# An antibody at the proline loop of a DUF951 protein

A proline sits in a loop of this bacterial DUF951 domain-containing protein, between a histidine and a cysteine. Its rigid ring marks one part of a binding site that continues across several strands to a helix bearing arginines. The binder was an antibody Fv, mutated in steps, each compared with the best design so far, the parent. No lab measurements were made: every structure and outcome was computed.

Target: MPALPEISEGDVYRMRRQHPCGGWEWSVFRTGADIGMECLTCKRRVMVDRRRFESRARTLVRTADV

Starting antibody: VH: EVKLEESGGGLVQPGGSMKLSCVASGITFSDYAFSWVRQSPEKGLEWVAEIQIKSLDYATHYAASVKGRFTISRDDSKSSVYLQMNNLRPEDTGIYYCTTYDWSEPDKPYWGQGTSLTVSS VL: DIVLTQSPASLAVSLGQRATISCRASESSNSKIKLAPNWFQQRPGQPPKLLIYAASNLVSGVPARFSGSGSGTDFSLNIHPMEEDDTAMYFCQQMYGSYWTFGGGTKLEIK

A model of the two together, with the target as the first chain:
């Protein structure tokens, strides 16, 4: 399975499992050892370690502008 | 094994104050956001308050029914979450649970056994 | 605010039959939100236990006779076949932002 591309702030991912608010897509607002994610539906913010993020993300939906 | 243990409940008169504590073990406490949820026969389960982790600025959120009267706080060095409750009303009566939910592990919420609060004259 | 209305409030089901518990969401301000509530079981003297997360995802270790379905604002918890161990209170729960909302609960018991 190909490795995910480098994770950047502003990237939007569809997750493998739905958030209880009904949302699927989360934007990255912070990178590092921990990844900051914001649900695009309900604006919930969470911090997850990089390994957990990579196991939870299904697909990169769009990249940040730049 | 993860354990959340609440304490500090009891009997208090309307208008009084009470502080609840929740001590956590078996987890890396600083990685978790925490919530208080209460339960009464009349209203069932009701979310009360949340406090976020340090890297999210310890942000807090409250149910409208308790905003301005209750304060959630945490002390990561003691693996503890607190709920300061002021100007208590009879409708605040219930069992108060300390709980956590982690989106990255959505099928593993942790709940304590609860501490009982009675607000009665 | 999102309000979760459960029905029925109380349900008696014969062993081996199907129990169906309904959870309906209503919104005060946003008609485009698609919800995915969790389902909890609570036995007397115990805290709630998660059975289903995000509408239909069965939690590891929960028996396969539990299932969740629905979309939009109408959701159901199904138990089939009903067993003695399933006597409990059941709650649906919605999370939105930092806020949680619970249904009023359904008492399920053996007929």
């Amino acid at each position: 399975m190909p490795a995910l591309p480098e994770i950047s702030e502003g990237d939007v991912y569809r997750m493998r499992r739905q958030h209880p608010c009904g949302g699927w897509e989360w934007s990255v607002f912070r990178t590092g050892a921990d990844i900051g994610m914001e649900c695009l539906t309900c604006k919930r913010r969470v911090m997850v370690d990089r390994r957990r993020f990579e196991s939870r993300a299904r697909t990169l939906v769009r990249t940040a502008d730049v | 094994e993860v354990k959340l243990e609440e304490s500090g409940g009891g009997l208090v008169q309307p208008g009084g104050s009470m502080k609840l504590s929740c001590v956590a073990s078996g987890i890396t406490f600083s990685d978790y956001a925490f919530s208080w949820v209460r339960q009464s026969p009349e209203k069932g389960l009701e979310w009360v308050a949340e406090i976020q982790i340090k890297s999210l600025d310890y942000a807090t959120h409250y149910a409208a029914s308790v905003k301005g009267r209750f304060t959630i706080s945490r002390d990561d060095s003691k693996s503890s979450v607190y709920l300061q409750m002021n100007n208590l009303r009879p409708e605040d009566t219930g069992i108060y649970y300390c709980t956590t939910y982690d989106w990255s592990e959505p099928d593993k919420p942790y709940w304590g056994q609860g501490t009982s609060l009675t607000v009665s004259s | 605010d999102i309000v979760l209305t459960q029905s029925p409030a109380s349900l008696a089901v014969s062993l081996g039959q199907r129990a169906t518990i309904s959870c309906r969401a209503s919104e005060s301000s946003n008609s485009k939100i698609k919800l995915a509530p969790n389902w909890f079981q609570q036995r007397p003297g115990q805290p709630p236990k998660l059975l289903i997360y995000a509408a239909s995802n069965l939690v590891s270790g929960v028996p396969a006779r539990f299932s969740g379905s629905g979309s939009g604002t109408d959701f159901s918890l199904n138990i089939h076949p009903m067993e003695e161990d399933d006597t409990a209170m059941y709650f649906c729960q919605q999370m939105y932002g930092s806020y949680w909302t619970f249904g009023g609960g359904t008492k399920l018991e053996i007929k």

H: and L: mark heavy- and light-chain residues, and unprefixed residues belong to the target. Numbering runs sequentially along each chain.

## The light chain around Pro20

Step 1 put arginine in place of L:Tyr53 and leucine in place of L:Tyr96. The predicted verdict on binding: worsened. The framework residue L:Tyr53 had hydrogen-bonded to Arg17. Its replacement reached Pro20 and the Gln18 backbone but brought positive charge near Arg17, a plausible penalty. In CDR-L3, leucine only grazed Cys42, losing tyrosine's contacts with Cys21 and the Thr41 backbone.

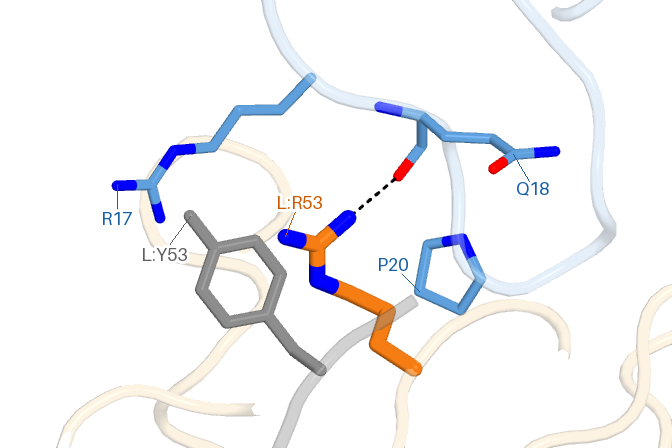
Arginine in place of L:Tyr53 near Arg17, Gln18 and Pro20, with the old side chain gray, the new one orange and target residues blue. In every panel, a dashed line is a polar contact in that particular model; the text goes by what most predictions agree on, which may be fewer bonds.

Step 2 tried histidine in place of L:Asn38 and arginine in place of L:Ser98. The variant looked like a far worse binder than the parent in the prediction. No reliable pose emerged, leaving only the old contacts as clues: L:Asn38 had rested against Pro20, and L:Ser98 had hydrogen-bonded to Arg44. An arginine there may have been repelled by Arg44.

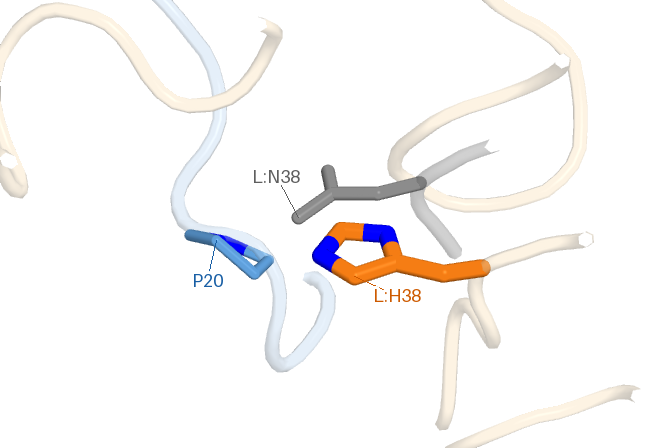
Histidine in place of L:Asn38, with Pro20.

## CDR-H2, CDR-L3 and the target's strands

Step 3 combined tyrosine in place of H:Ile53 with aspartate in place of L:Asn38. The computed effect on binding was strongly negative. Tyrosine kept isoleucine's contact with Met47 and added Val46, which H:Leu56 lost. Aspartate hardly reached Pro20, and L:Ala36 lost its backbone hydrogen bond to that residue. A charge may have been poorly suited to the nonpolar ring.

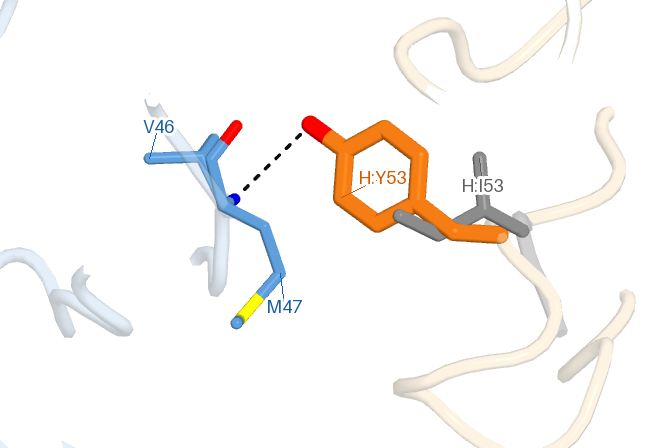
Tyrosine in place of H:Ile53, with Val46 and Met47.

Step 4 introduced tyrosine in place of H:Leu56 and leucine in place of L:Ala36. Afterward, the antibody was predicted to hold the target far more loosely than the parent did. H:Leu56 had nestled among Phe29, Arg45, Val46 and Met47, and L:Ala36 against Gln18 and Pro20. Either larger side chain might have crowded its spot, but the model found no dependable pose to check.

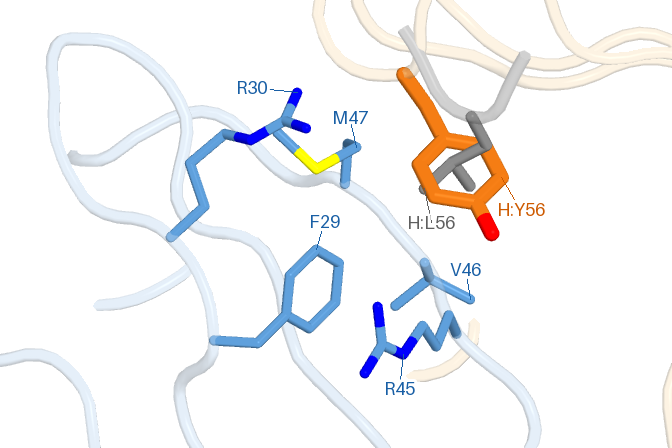
Tyrosine in place of H:Leu56, with Phe29, Arg30, Arg45, Val46 and Met47.

Step 5 put histidine in place of L:Tyr96 and alanine in place of L:Gly97. Predicted binding worsened. Histidine retained only the Cys42 contact, while alanine, like glycine, just brushed Cys42 and Arg44. Neighboring L:Met95 lost its backbone hydrogen bond to Cys21, suggesting that CDR-L3 had shifted.

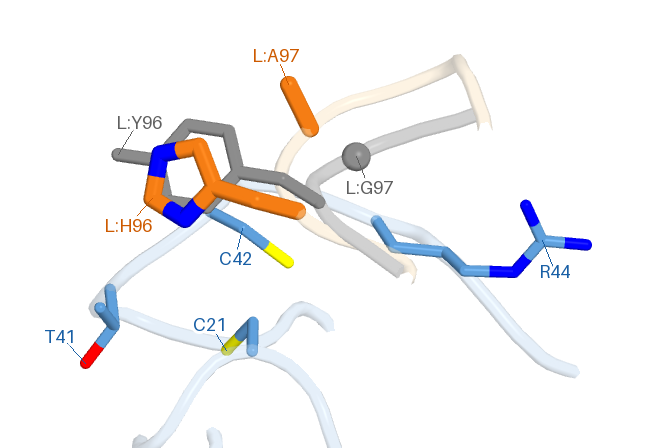
Histidine in place of L:Tyr96 and alanine in place of L:Gly97, with Cys21, Thr41, Cys42 and Arg44.

Step 6 paired arginine in place of H:Glu50 with threonine in place of L:Ala36. This variant was modelled as a much worse binder than the parent. It could not be placed on the target with confidence. H:Glu50 had formed a salt bridge with Arg44, so reversing its charge was a likely cost, although threonine beside Gln18 and Pro20 may also have contributed.

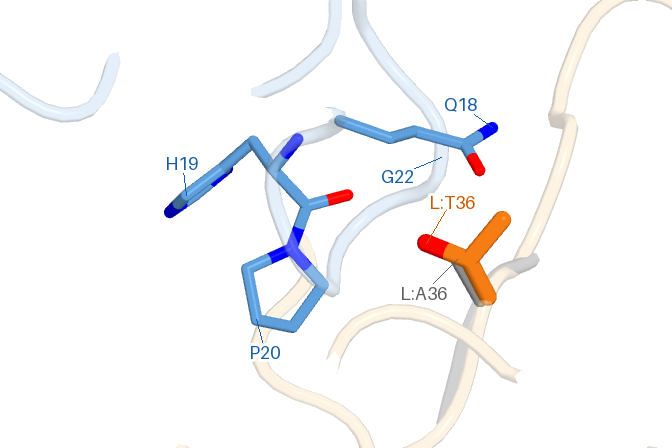
Threonine in place of L:Ala36, laid onto the parent's pose, with Gln18, His19, Pro20 and Gly22.

## CDR-H3, the helix and the surrounding loops

Step 7 brought phenylalanine in place of H:Ser104 and phenylalanine in place of L:Tyr96. The predicted effect on binding was positive. H:Phe104 gave up serine's hydrogen bond to Arg52, kept the backbone bond to Arg56, and lay against both arginines, Val46, Val48 and Phe53. L:Phe96 lost the hydrogen bond to Thr41 but touched it and Cys42. Burying more nonpolar surface may have helped, though neither mutation was tested alone. Both were carried forward.

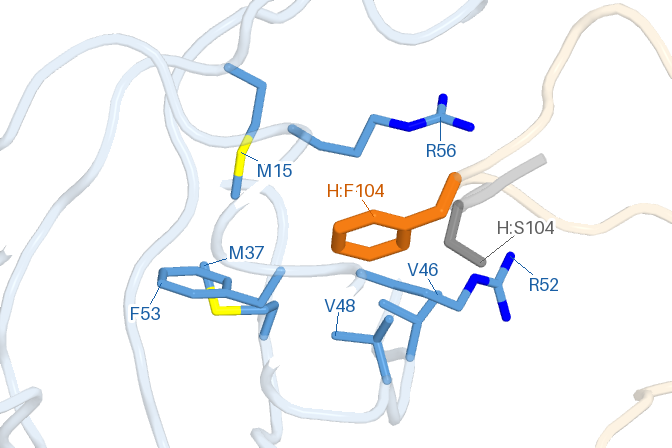
Phenylalanine in place of H:Ser104, with Met15, Met37, Val46, Val48, Arg52, Phe53 and Arg56.

Step 8 used histidine in place of L:Ala54 and arginine in place of L:Met95. The antibody's expected hold on the target became far looser than the parent's. L:Ala54 had touched Gln18 and L:Met95 had touched Pro20, so both mutations added bulk beside the same loop, one with a positive charge. Without a trustworthy pose, crowding remained a guess.

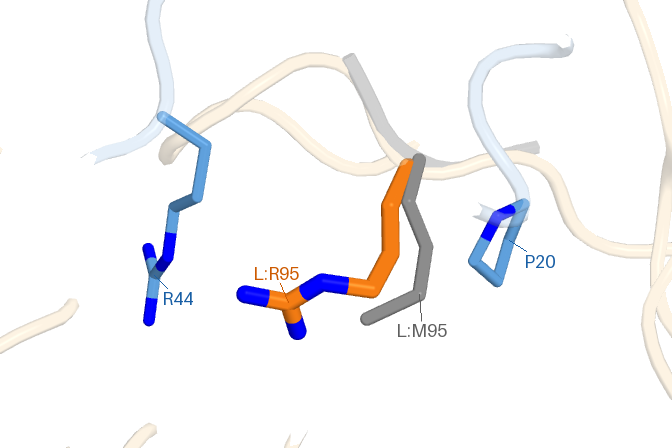
Arginine in place of L:Met95, laid onto the parent's pose, with Pro20 and Arg44.

Step 9 put tyrosine in place of both H:Ser55 and H:Glu105. The computed verdict: binding worsened. H:Tyr55 preserved the backbone hydrogen bond to Arg30 and added packing against Arg30 and Met47. H:Tyr105 traded a salt bridge with Arg56 for contact with Arg52, and H:Leu56 lost Val46. The added packing apparently did not offset the disturbance.

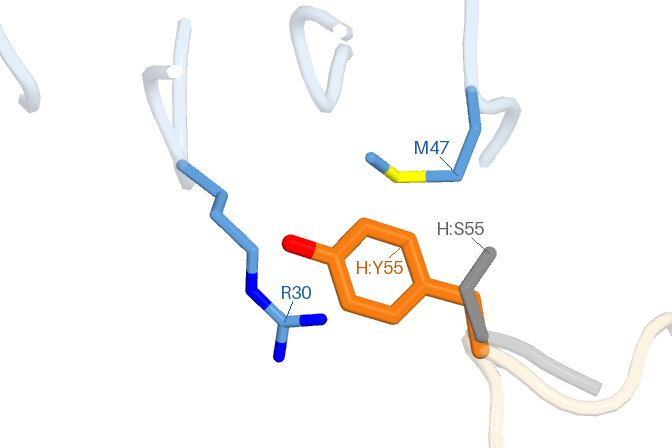
Tyrosine in place of H:Ser55, with Arg30 and Met47.

Step 10 tested valine in place of H:Asp102 and tryptophan in place of L:Gly97. The variant looked like a far worse binder than the parent in the model. Tryptophan leaned on Lys43 and Arg44, where glycine had made only glancing contact. Valine lost the salt bridge to Arg52 and found no lasting partner. H:Asp31 picked up Arg52, but removing an acid facing the basic helix may still have been costly.

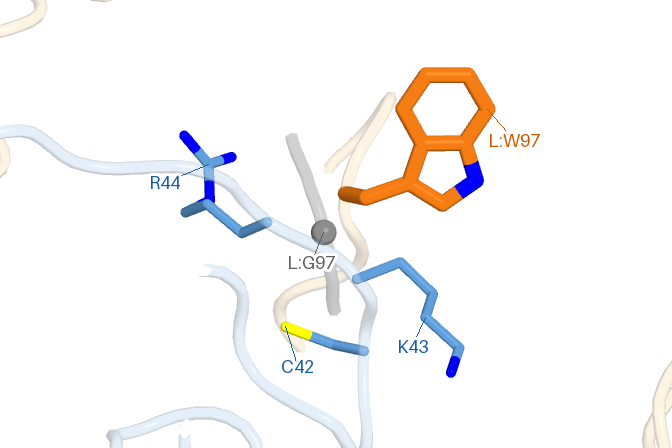
Tryptophan in place of L:Gly97, with Cys42, Lys43 and Arg44.

Step 11 combined asparagine in place of H:Asp107 with leucine in place of L:Phe96. The predicted effect on binding was neutral, and the parent stayed. Asparagine lost a salt bridge to Arg17, and leucine reduced the packing against Thr41 and Cys42 to a light touch on Cys42. Neither interaction seemed essential here, which also cast doubt on leucine as the cause of step 1's decline.

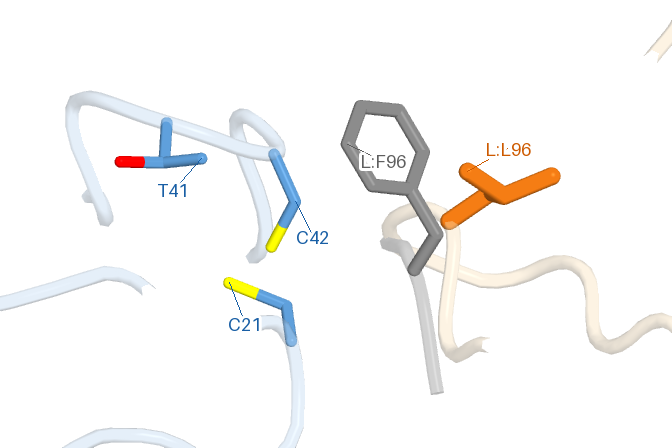
Leucine in place of L:Phe96, with Cys21, Thr41 and Cys42.

Step 12 put methionine in place of H:Phe104 and arginine in place of L:Ala36. The antibody was then predicted to hold on more loosely than the parent. Methionine gained Met15 and kept Val48 and Arg56, but lost Val46, Arg52, Phe53 and the backbone hydrogen bond. Arginine touched Gly22 instead of Gln18 and Pro20. Either altered fit could have been responsible.

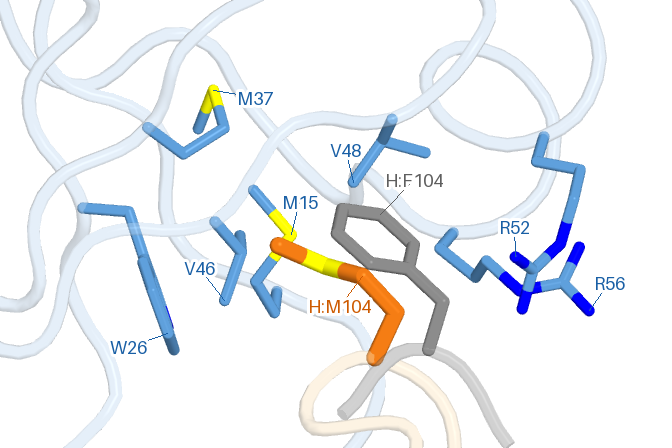
Methionine in place of H:Phe104, with Met15, Trp26, Met37, Val46, Val48, Arg52 and Arg56.

## The Arg17 to Gly22 loop

Step 13 introduced isoleucine in place of H:Gln52 and phenylalanine in place of L:Tyr53. Binding, as computed, worsened. Isoleucine could not reproduce glutamine's hydrogen bond to the Arg45 backbone. Phenylalanine, lacking tyrosine's hydroxyl, lost the hydrogen bond to Arg17 and had no stable target contact. Stripping these polar groups was a plausible cause.

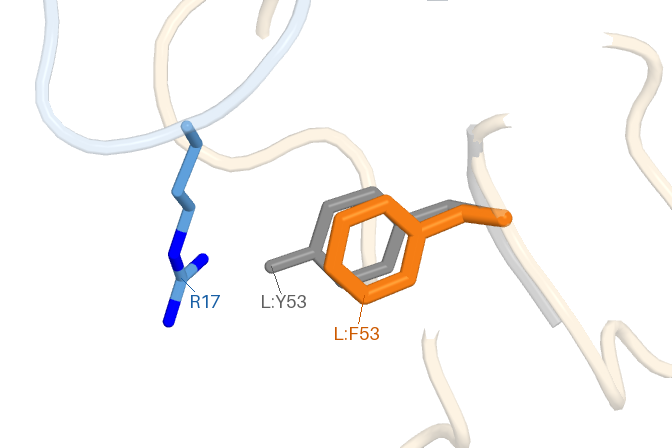
Phenylalanine in place of L:Tyr53, with Arg17.

Step 14 paired serine in place of H:Pro106 with histidine in place of L:Ala54. The variant was predicted to be a far worse binder than the parent. Serine scarcely reached Arg17, against which proline had rested, and histidine contacted Pro20 instead of Gln18. Together with step 8, this hinted that L:54 had little room, although losing proline may also have loosened CDR-H3.

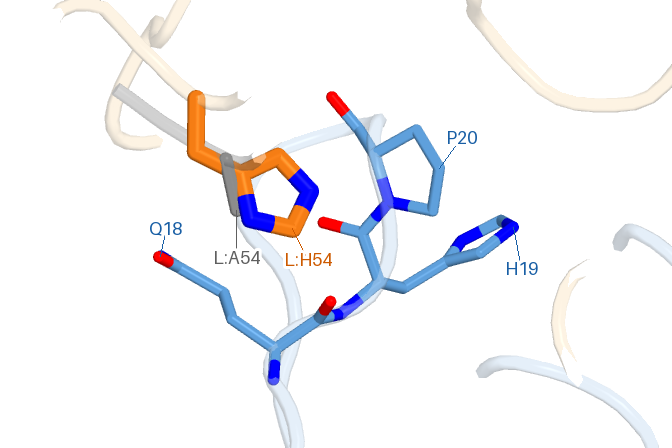
Histidine in place of L:Ala54, with Gln18, His19 and Pro20.

Step 15 tried aspartate in place of H:Glu105 and proline in place of L:Ala36. The modelled effect on binding was positive. The shorter acid lost its salt bridge to Arg56, while proline lay against Cys21 and Gly22 instead of Gln18 and Pro20. H:Trp103 exchanged Met15 and Trp26 for Arg44. These contacts did not clearly explain the gain, though proline may have steadied CDR-L1. Both mutations entered the parent.

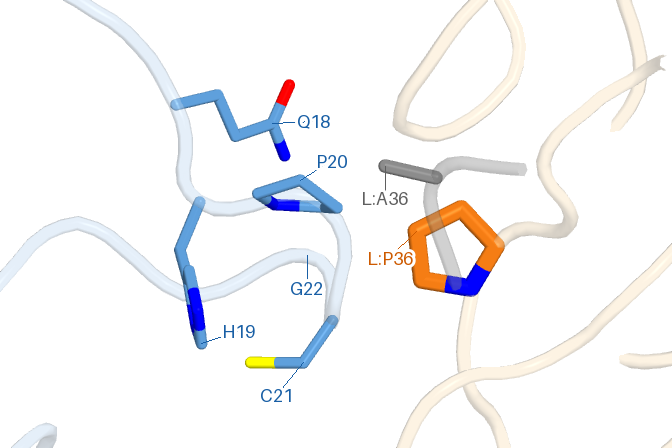
Proline in place of L:Ala36, with Gln18, His19, Pro20, Cys21 and Gly22.

Step 16 put serine in place of H:Phe104 and tryptophan in place of H:Pro109. The antibody was expected to hold the target more tightly than the parent did. Serine surrendered phenylalanine's broad nonpolar contacts but hydrogen-bonded to Arg56. Tryptophan reached Pro20, whereas H:Pro109 had no consistent partner. H:Tyr101 gained hydrogen bonds to His19 and Arg44, and H:Asp102 a salt bridge to Arg56. Aromatic rings pack well against proline, which may have helped, but the gain belonged to the pair, and both were kept.

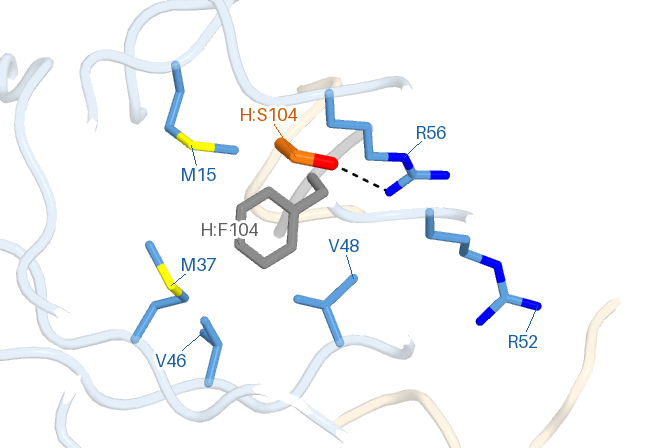
Serine in place of H:Phe104, with Met15, Met37, Val46, Val48, Arg52 and Arg56.

## Polar contacts across the site

Step 17 used aspartate in place of H:Gln52 and valine in place of L:Asn38. The predicted verdict on binding: worsened. Aspartate exchanged the hydrogen bond to the Arg45 backbone for a salt bridge with Arg44. Valine still touched Pro20 but lost the hydrogen bond asparagine made to its backbone in this parent. H:Tyr101 also lost Arg44, and H:Asp102 lost Arg56, so the new salt bridge apparently could not compensate.

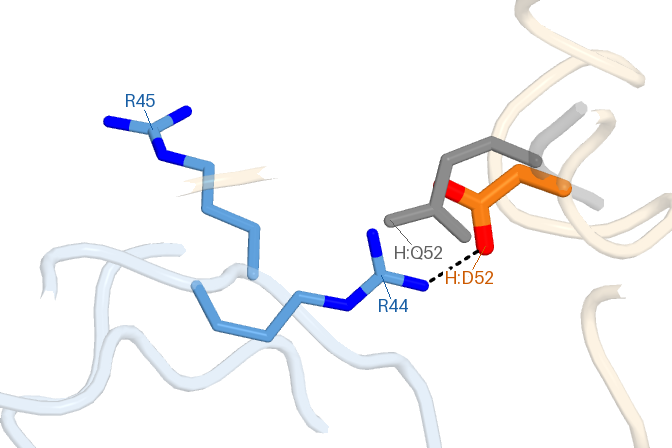
Aspartate in place of H:Gln52, with Arg44 and Arg45.

Step 18 put serine in place of both H:Asp102 and L:Asn38. In the prediction, the variant was a much worse binder than the parent. H:Ser102 lost the salt bridge to Arg56, and L:Ser38 seemed too short to engage Pro20. Both positions had also featured in earlier declines, so either could have mattered.

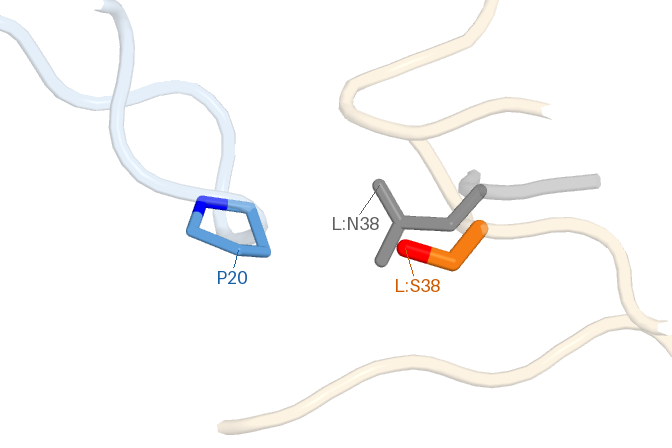
Serine in place of L:Asn38, with Pro20.

## What this target wants

The best design came from step 16, with a confidently modelled interface and far better predicted binding than the start. It carried H:Asp105, H:Trp109, L:Pro36 and L:Phe96, while H:104 had returned to serine.

Final antibody: VH: EVKLEESGGGLVQPGGSMKLSCVASGITFSDYAFSWVRQSPEKGLEWVAEIQIKSLDYATHYAASVKGRFTISRDDSKSSVYLQMNNLRPEDTGIYYCTTYDWSDPDKWYWGQGTSLTVSS VL: DIVLTQSPASLAVSLGQRATISCRASESSNSKIKLPPNWFQQRPGQPPKLLIYAASNLVSGVPARFSGSGSGTDFSLNIHPMEEDDTAMYFCQQMFGSYWTFGGGTKLEIK

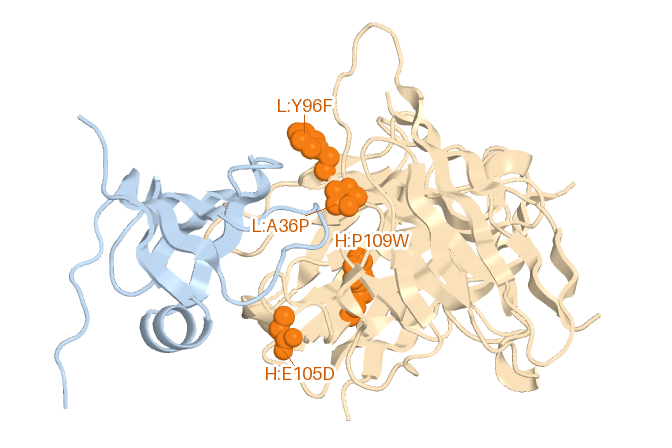
The final complex, with the target pale blue, the binder pale orange and side chains that differ from the start as orange spheres.

Because mutations came in pairs, individual preferences remained inferences. The predictions favored enclosing Pro20 with rings and nonpolar side chains from H:Tyr101, H:Pro106, H:Trp109 and L:Met95, with L:Asn38 hydrogen-bonding to its backbone. Nearby, they favored compact residues: proline at L:36, alanine at L:54 and glycine at L:97.

On the strands, the favored design used hydrophobic H:Ile53, H:Leu56 and H:Trp103 to cover the surface around Val46, Met47 and Val48, and the amide of H:Gln52 to bond to the Arg45 backbone. Acids met the arginines: H:Glu50 at Arg44, H:Asp31 at Arg52, H:Asp102 at Arg56, and H:Asp105 and the apparently dispensable H:Asp107 at Arg17. H:104 accommodated serine or phenylalanine depending on context, and L:96 phenylalanine or leucine.

The predictions argued against new positive charges near Arg17 or Arg44, tyrosines crowded into CDR-H2, histidine at L:54, and replacing L:Asn38, H:Gln52 or H:Asp102.